Mutants of a nanobody against a ribonuclease P protein

The surface this nanobody covers is made of a short helix, the strands beside it and their adjoining loops, with hydrophobic side chains in the middle and basic ones around the rim. It belongs to the protein component of ribonuclease P from Bacteroidia. All structures and effects on binding here are computed by a predictive model, not measured.

Target: MIQIRHTFPPEERLKGVREISGLFTAGQSFLVYPVKVVWMLTDSHQTVPVRAAFSVSKKNFKKAVHRNLLKRRMKEAYRLQKHQLVMAAGEKKMICMFVYIAKEELPYPVIEKSLITATSRLGRNLKQATLK

Starting nanobody: QVQLVESGGGSAQPGGSLRLSCAVSGSNFDDQPMGWFRQAPGKQRELVARIIEVIDLINYADSVKGRFTISRDNGWNTVYLQSNSLKPEDSAVYYCNVKVRSLSSQKFYNYWGQGTQVTVSS

Computed backbone of the complex, before any changes:
């Protein structure tokens, strides 16, 4: 029985204003409501195949407790699905960001369904992508 | 159709301040990079400040950090650049920009304003 690890360690976390700005200025995007996904291949020296970030807009959610709850829901769903991306990557490296775009606080099953679909689609995109 | 109109340029003394405004018409750009670039004579156009509202991200050029502040109004139709502690090196034509991704083609289209001159005397 292969044991799948569902952690989200610091080396898999995308940080840095320049890299995140690069996602939005040069990356590709798609929507699986309530989550918008932005992604691109990278030639960074990251030690892991995929680094990911999660965002909830202050414009739509004024209180930090609500934003943090939604981020945690997305991260939890991602942790359970990320193995598909790791397997799809091969030698490639990717950065991506999951952006919550709904204006209401949606329950975990809805967010989880979105993340399942989004990570499957990212995996297919990653297999087909070439670094430019 | 997207239109960007800059205003607020002019002359300033060193250490002075100017507030640039960019009126944006067209669709909502919360999830698109918006910002300010500048071009001095004989130089390439360079990024000054960028905002991506949907992720609360702001990026500044190193040369303006701590002196310039980019913001959007509550109506999301105007982008501002508050330019404090101005130096002669800040003299340039300042351009407002939005970079829009076509979802169908994934191509980016840059929309630019006409530019507004900032001149800081020595």
């Amino acid at each position: 029985m292969i044991q799948i690890r569902h952690t989200f360690p610091p080396e898999e976390r995308l940080k840095g204003v320049r890299e995140i700005s690069g996602l939005f200025t040069a990356g590709q995007s798609f929507l699986v409501y309530p989550v918008k996904v932005v992604w691109m291949l990278t030639d960074s020296h990251q030690t892991v195949p995929v680094r990911a970030a999660f965002s909830v807009s202050k414009k739509n959610f004024k209180k930090a407790v609500h934003r943090n709850l939604l981020k945690r829901r997305m991260k939890e769903a991602y942790r359970l699905q990320k193995h598909q991306l790791v397997m799809a990557a091969g030698e490639k490296k990717m950065i991506c960001m999951f952006v919550y775009i709904a204006k209401e606080e949606l329950p975990y099953p809805v967010i989880e369904k979105s993340l399942i679909t989004a990570t499957s689609r990212l995996g297919r995109n990653l297999k087909q992508a070439t670094l430019k | 159709q997207v239109q960007l109109v800059e205003s607020g340029g002019g002359s300033a003394q060193p250490g002075g301040s100017l507030r640039l405004s960019c009126a944006v018409s067209g669709s909502n750009f919360d999830d698109q990079p918006m910002g300010w670039f500048r071009q001095a004579p004989g130089k390439q156009r360079e990024l000054v400040a960028r905002i991506i509202e949907v992720i609360d991200l702001i990026n500044y050029a190193d040369s303006v950090k701590g002196r310039f502040t980019i913001s959007r109004d509550n109506g999301w139709n105007t982008v501002y650049l508050q330019s404090n502690s101005l130096k002669p090196e800040d003299s340039a034509v300042y351009y407002c920009n939005v970079k829009v991704r076509s979802l169908s083609s994934q191509k980016f289209y840059n929309y630019w304003g006409q530019g507004t001159q900032v001149t800081v005397s020595s």

Numbering runs sequentially along each chain, without an antibody scheme. At the start, the binder's CDR2 lies across target V17, I20, F24, M97 and V99. CDR1 reaches target F24 and T25 and forms salt bridges with K36 and K59, while CDR3 follows the target from F24 to S29.

The first mutant is V54L, in CDR2. Following this change, the binder is predicted to bind the target more strongly. Like the valine, the leucine rests against target V99, on a strand, and its extra carbon may fill that hydrophobic spot better. Binder D30 stops pressing against target K59, evidently a tolerable loss. V54L is carried forward.

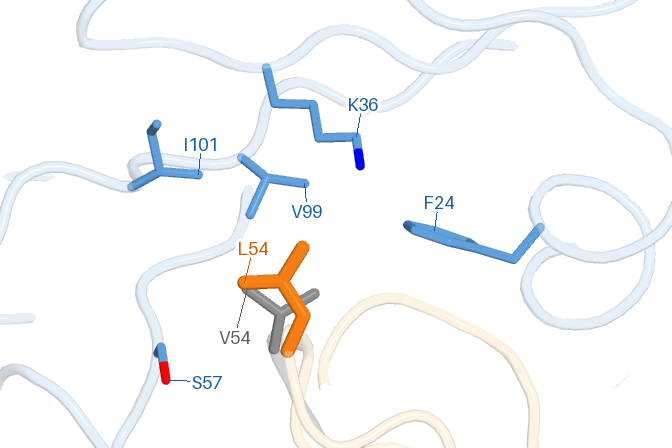
V54L near target F24, V99 and I101, with the old side chain gray, the new one orange and target residues blue. In every panel, a dashed line is a polar contact in that particular model; some don't hold up in repeat predictions, and the text doesn't count them.

D56Q and N59Y in CDR2, with Q106S in CDR3, may render the binder less potent at binding than the best design so far. Q56 lies along target S57 and K58 but lacks the aspartate's hydrogen bond to the K58 backbone. Y59 extends its contact from target V17 to R18 and S21. The short S106 gives up both the contact with target Q28 and the hydrogen bond to the S29 backbone, and binder F108 leaves target T25 and A26. These losses probably outweigh the tyrosine's gains, and the changes are dropped.

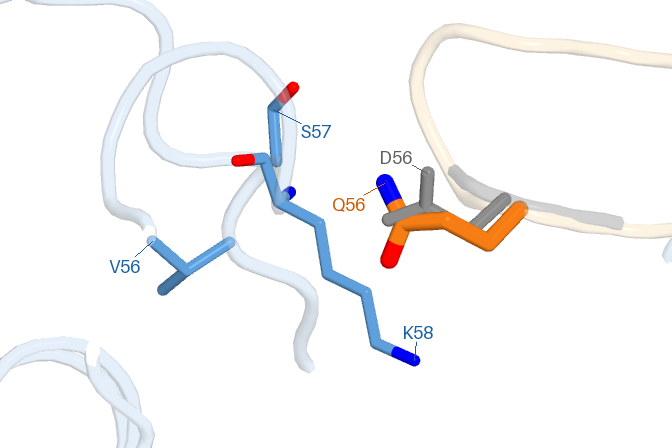
D56Q beside target V56, S57 and K58.

The next mutant combines N59M in CDR2 with K99L and F108P in CDR3, and is affinity-enhancing in the model. The flexible methionine spreads along the target helix, touching R18 and S21 as well as V17. L99 stays against target T25 without the lysine's backbone hydrogen bond. P108 only grazes T25, whereas the phenylalanine covered F24 to A26, and binder R101 loses a hydrogen bond to target S29. Wider coverage of the helix, one less positive charge facing a basic protein, or a stiffer CDR3 could each offset these losses. All three changes are kept.

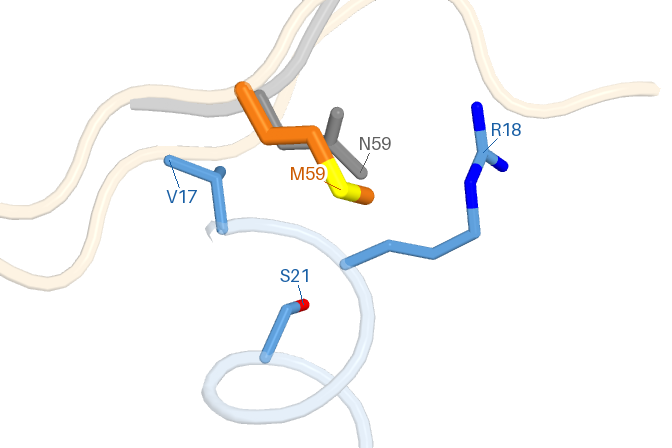
N59M beside target V17, R18 and S21.

The R101L form of the binder, changed in CDR3, is expected to grip the target less tightly. The arginine donates hydrogen bonds to the backbone of target T25 and G27, where the helix ends. Leucine touches target F24 but cannot satisfy exposed carbonyls, which likely explains the decline. Binder P33 also loses touch with target T25. The arginine stays.

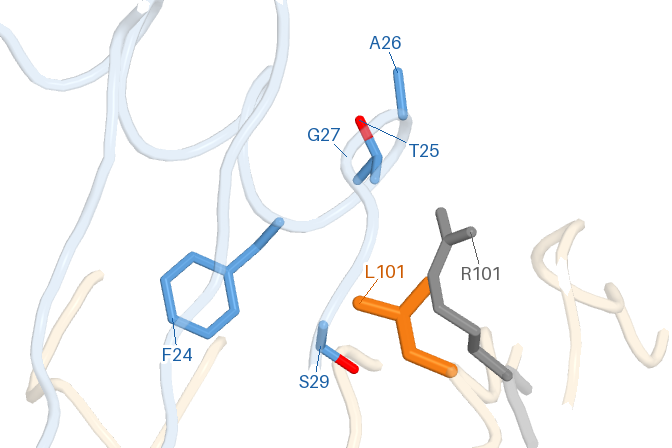
R101L with target F24, T25, G27 and S29.

Following P33V in CDR1, with L99V and Q106E in CDR3, predicted binding is stronger. V33 keeps the proline's contact with target F24 but not with T25, which binder V99 still touches. E106 sits against target S29, pairs with it backbone to backbone, and forms a salt bridge with R121 on a separate target helix. Binder K107 now meets target Q28 and P108 settles onto T25 and A26, although M59 leaves S21. The salt bridge and better-seated CDR3 are plausible causes, but no change is tested alone. This becomes the best design so far.

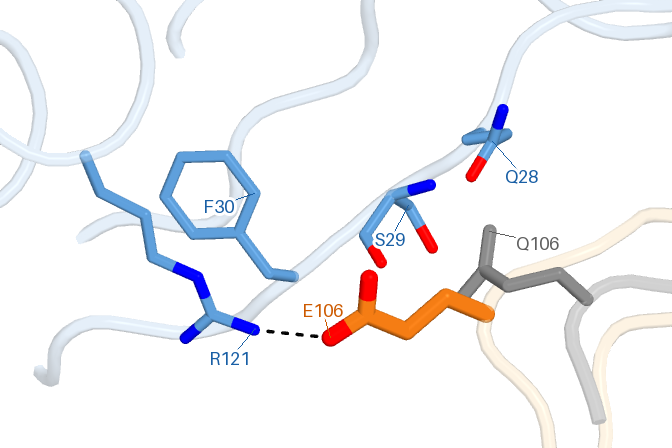
Q106E with target Q28, S29, F30 and R121.

R50K and L57I in CDR2, together with E106L, may leave the binder less potent. K50 hydrogen-bonds to target S21 and T25, replacing the arginine's bond to S21 and close fit against T25. I57, branched nearer the backbone, only brushes target V17 and I20, where leucine made firm contact. L106 keeps the backbone pairing and touches target Q28 and F30, but cannot form the salt bridge. Binder L54 and M59 gain contacts while P108 loses one, apparently too little compensation. None of the changes is kept.

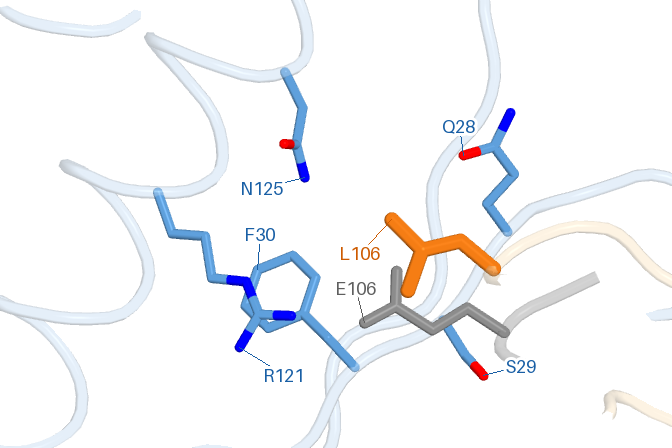
E106L with target Q28, S29, F30 and R121.

Together, L57V, E106T and P108D are computed to be strongly affinity-reducing. The smaller V57 hardly reaches target V17 and misses I20. T106 has no lasting contact, so both the S29 pairing and the R121 salt bridge go. D108 skims the T25 to G27 stretch that the proline covered, and binder V99 and K107 lose their contacts too. Loosening CDR2 and CDR3 at once may explain the size of the drop. The mutant is set aside.

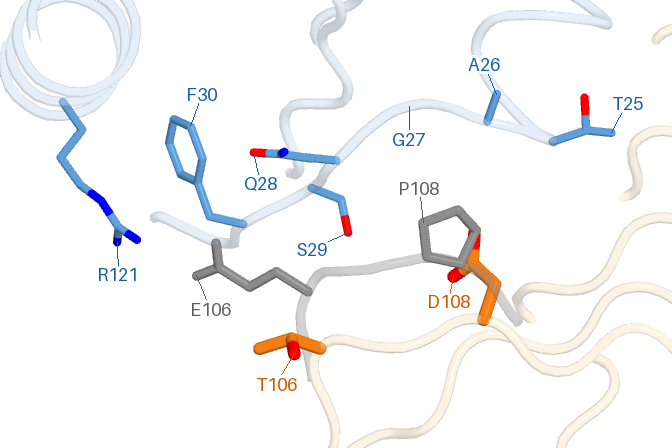
E106T and P108D along target T25 to F30, with R121.

With R50M alone, the modelled binder grips less tightly. Methionine touches target S21 but loses the arginine's hydrogen bond to it and the contact with T25. Nearby, binder L57 comes off target V17 and I20, even as M59 gains I20 and S21. The arginine probably suits these hydroxyl-bearing helix residues and may also help position CDR2, so it is retained.

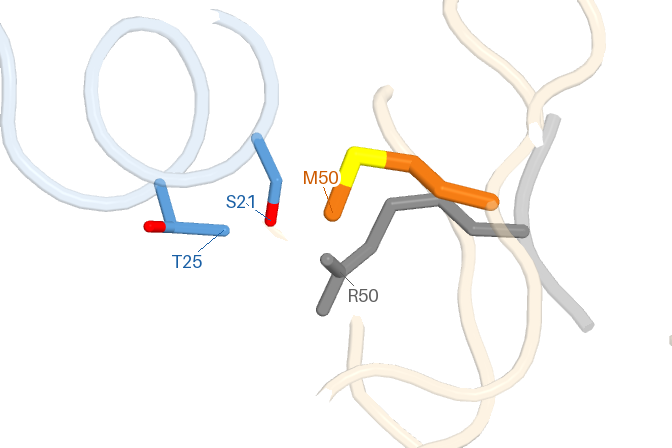
R50M facing target S21 and T25.

Following L54M, R101Y and the CDR3 change N110D, the binder is predicted to bind more weakly. M54 adds target F24 to its contact with V99. Y101 preserves the arginine's hydrogen bonds, now to the backbone of target F24 and G27, and also touches S29. D110 loses a faint contact with target T25, and binder P108 leaves that residue too. These modest shifts do not clearly explain the result. The changes are discarded.

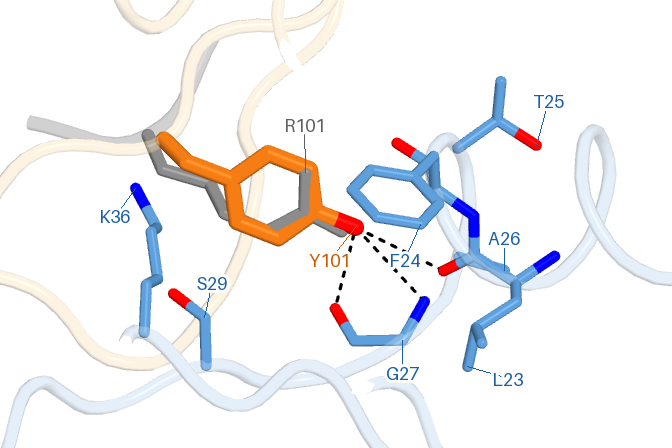
R101Y with target F24, G27 and S29.

I52Y and I55R in CDR2, with E106L, may make the binder far less potent. Y52 reaches target I20 and M97 in addition to F24. R55 abandons the isoleucine's seat among target F24, S55, M97 and V99, instead touching I20 and hydrogen-bonding to S55 and the F54 backbone. L106 again lacks the salt bridge, and binder D56 loses its hydrogen bond to target K58. Putting a charge and a bulky ring into the hydrophobic centre is a likely cost, though the three changes cannot be separated. None is adopted.

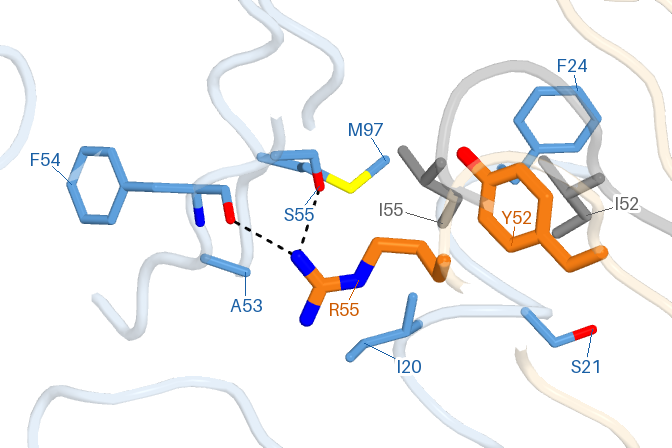
I55R and I52Y among target I20, F24, F54, S55 and M97.

K107R, in CDR3, is affinity-neutral in the prediction. The lysine lies against target Q28, whereas the arginine finds no stable partner, suggesting that this contact contributes little. The lysine remains.

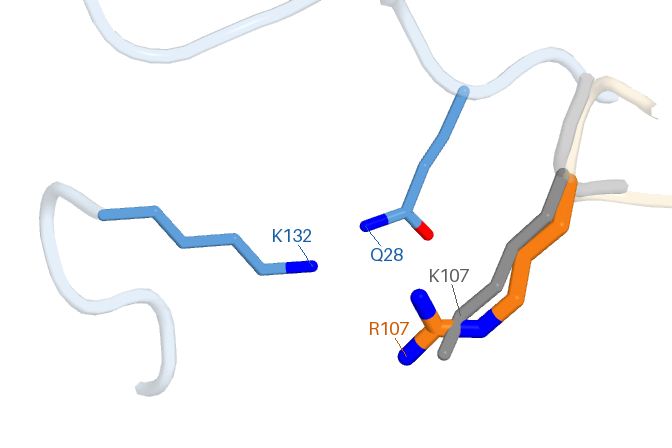
K107R near target Q28 and K132.

The D56S, R101N and K107L form is expected to grip about as tightly as the best design so far. S56 loses the hydrogen bond to target K58 and scarcely meets it. N101 exchanges the bonds to the target's F24 and G27 backbone for one to S29, and L107 takes over the Q28 contact. Binder V33 gains target T25. Unless the effects cancel, position 56 has some latitude and another hydrogen-bonding side chain can serve at 101. The mutant is not carried forward.

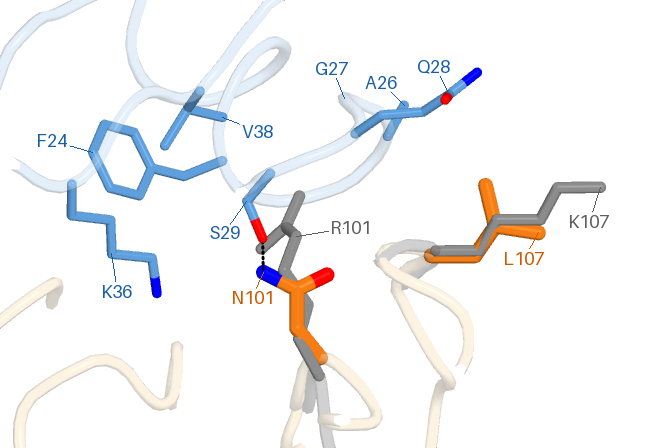
R101N and K107L with target F24, G27, Q28 and S29.

Following D56I, L57P and R101L, predicted binding is far weaker. The model cannot place this binder reliably, so there are no new contacts to read. The changes remove the side chains that hydrogen-bond to the target backbone at K58, F24 and G27, along with the leucine covering V17 and I20. R101L was already unfavorable alone, and proline may also distort CDR2. All three are dropped.

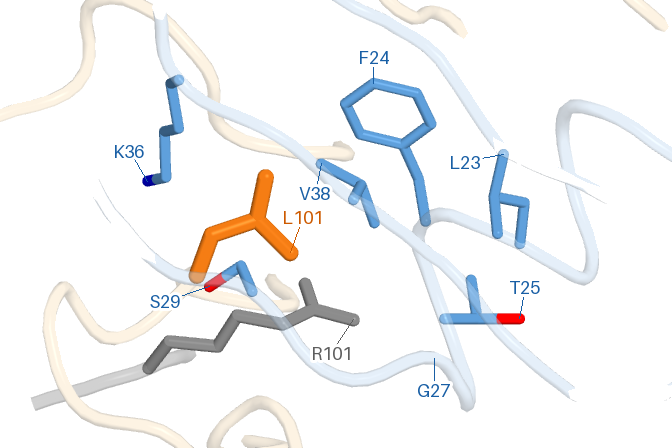
R101L with target F24, T25, G27 and S29.

M34L, in CDR1, may leave the binder about equally potent. Neither side chain holds a contact with the target, which fits the outcome. Elsewhere, binder M59 gains target S21, while D56 and L57 ease away from K58 and I20. The methionine stays.

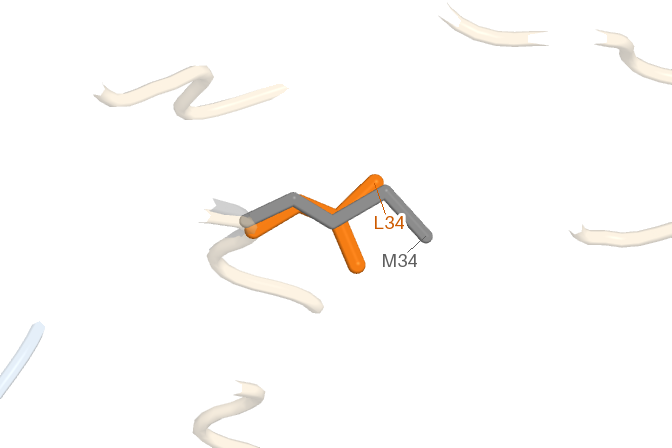
M34L, with no target residue close enough to be drawn.

The combination of I55V, V99R and P108F is predicted to be strongly affinity-reducing. V55 touches the same target residues as the isoleucine, and R99 and F108 both touch target T25. However, position 108 loses target A26 and G27, binder E106 loses its backbone pairing with S29, and K107 leaves Q28. Larger residues at 99 and 108 may push CDR3 out of place, and the smaller valine may fill its site less well. The changes are not kept.

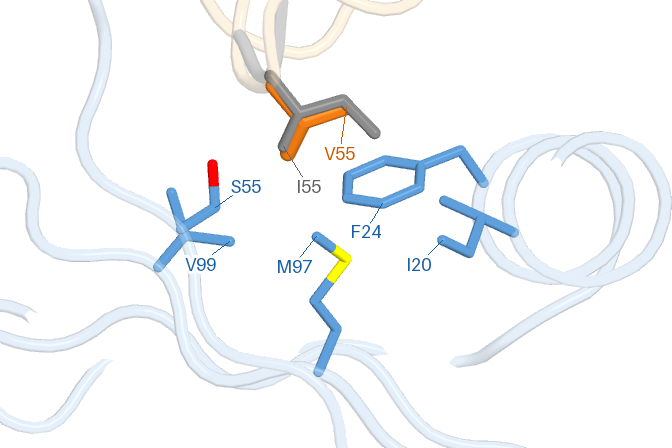
I55V among target F24, S55, M97 and V99.

The best design overall is the fifth mutant, which differs from the start by P33V, V54L, N59M, K99V, Q106E and F108P. Its interface is modelled with confidence, and its predicted binding is far stronger than the starting nanobody's.

Final nanobody: QVQLVESGGGSAQPGGSLRLSCAVSGSNFDDQVMGWFRQAPGKQRELVARIIELIDLIMYADSVKGRFTISRDNGWNTVYLQSNSLKPEDSAVYYCNVVVRSLSSEKPYNYWGQGTQVTVSS

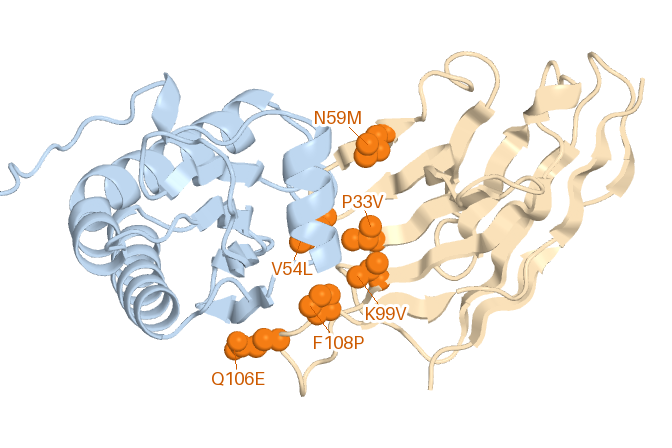
The whole final complex, with the target pale blue, the binder pale orange and the side chains that differ from the start as orange spheres.

Against this target, the predictions favor aliphatic side chains over the hydrophobic centre: binder V33, I52, L54 and I55 covering target F24, M97 and V99, with L57 and M59 along the helix at V17, R18 and I20. Around that centre they favor polar partners: binder R50 for target S21, a hydrogen-bond donor at 101 for the region from F24 to S29, and E106 for R121, with its backbone paired to S29. The salt bridge from binder D31 to target K36 persists but is untested. Compact residues at binder positions 99 and 108 appear to help CDR3 lie close to the target, while 34 and 107 accept the substitutions tried.

The predictions argue most directly against purely hydrophobic replacements at binder positions 50 and 101. With less certainty, because the changes come in groups, they also disfavor bulk or charge at 52 and 55, a beta-branched residue or proline at 57, loss of the acid at 106, and replacement of the compact pair at 99 and 108.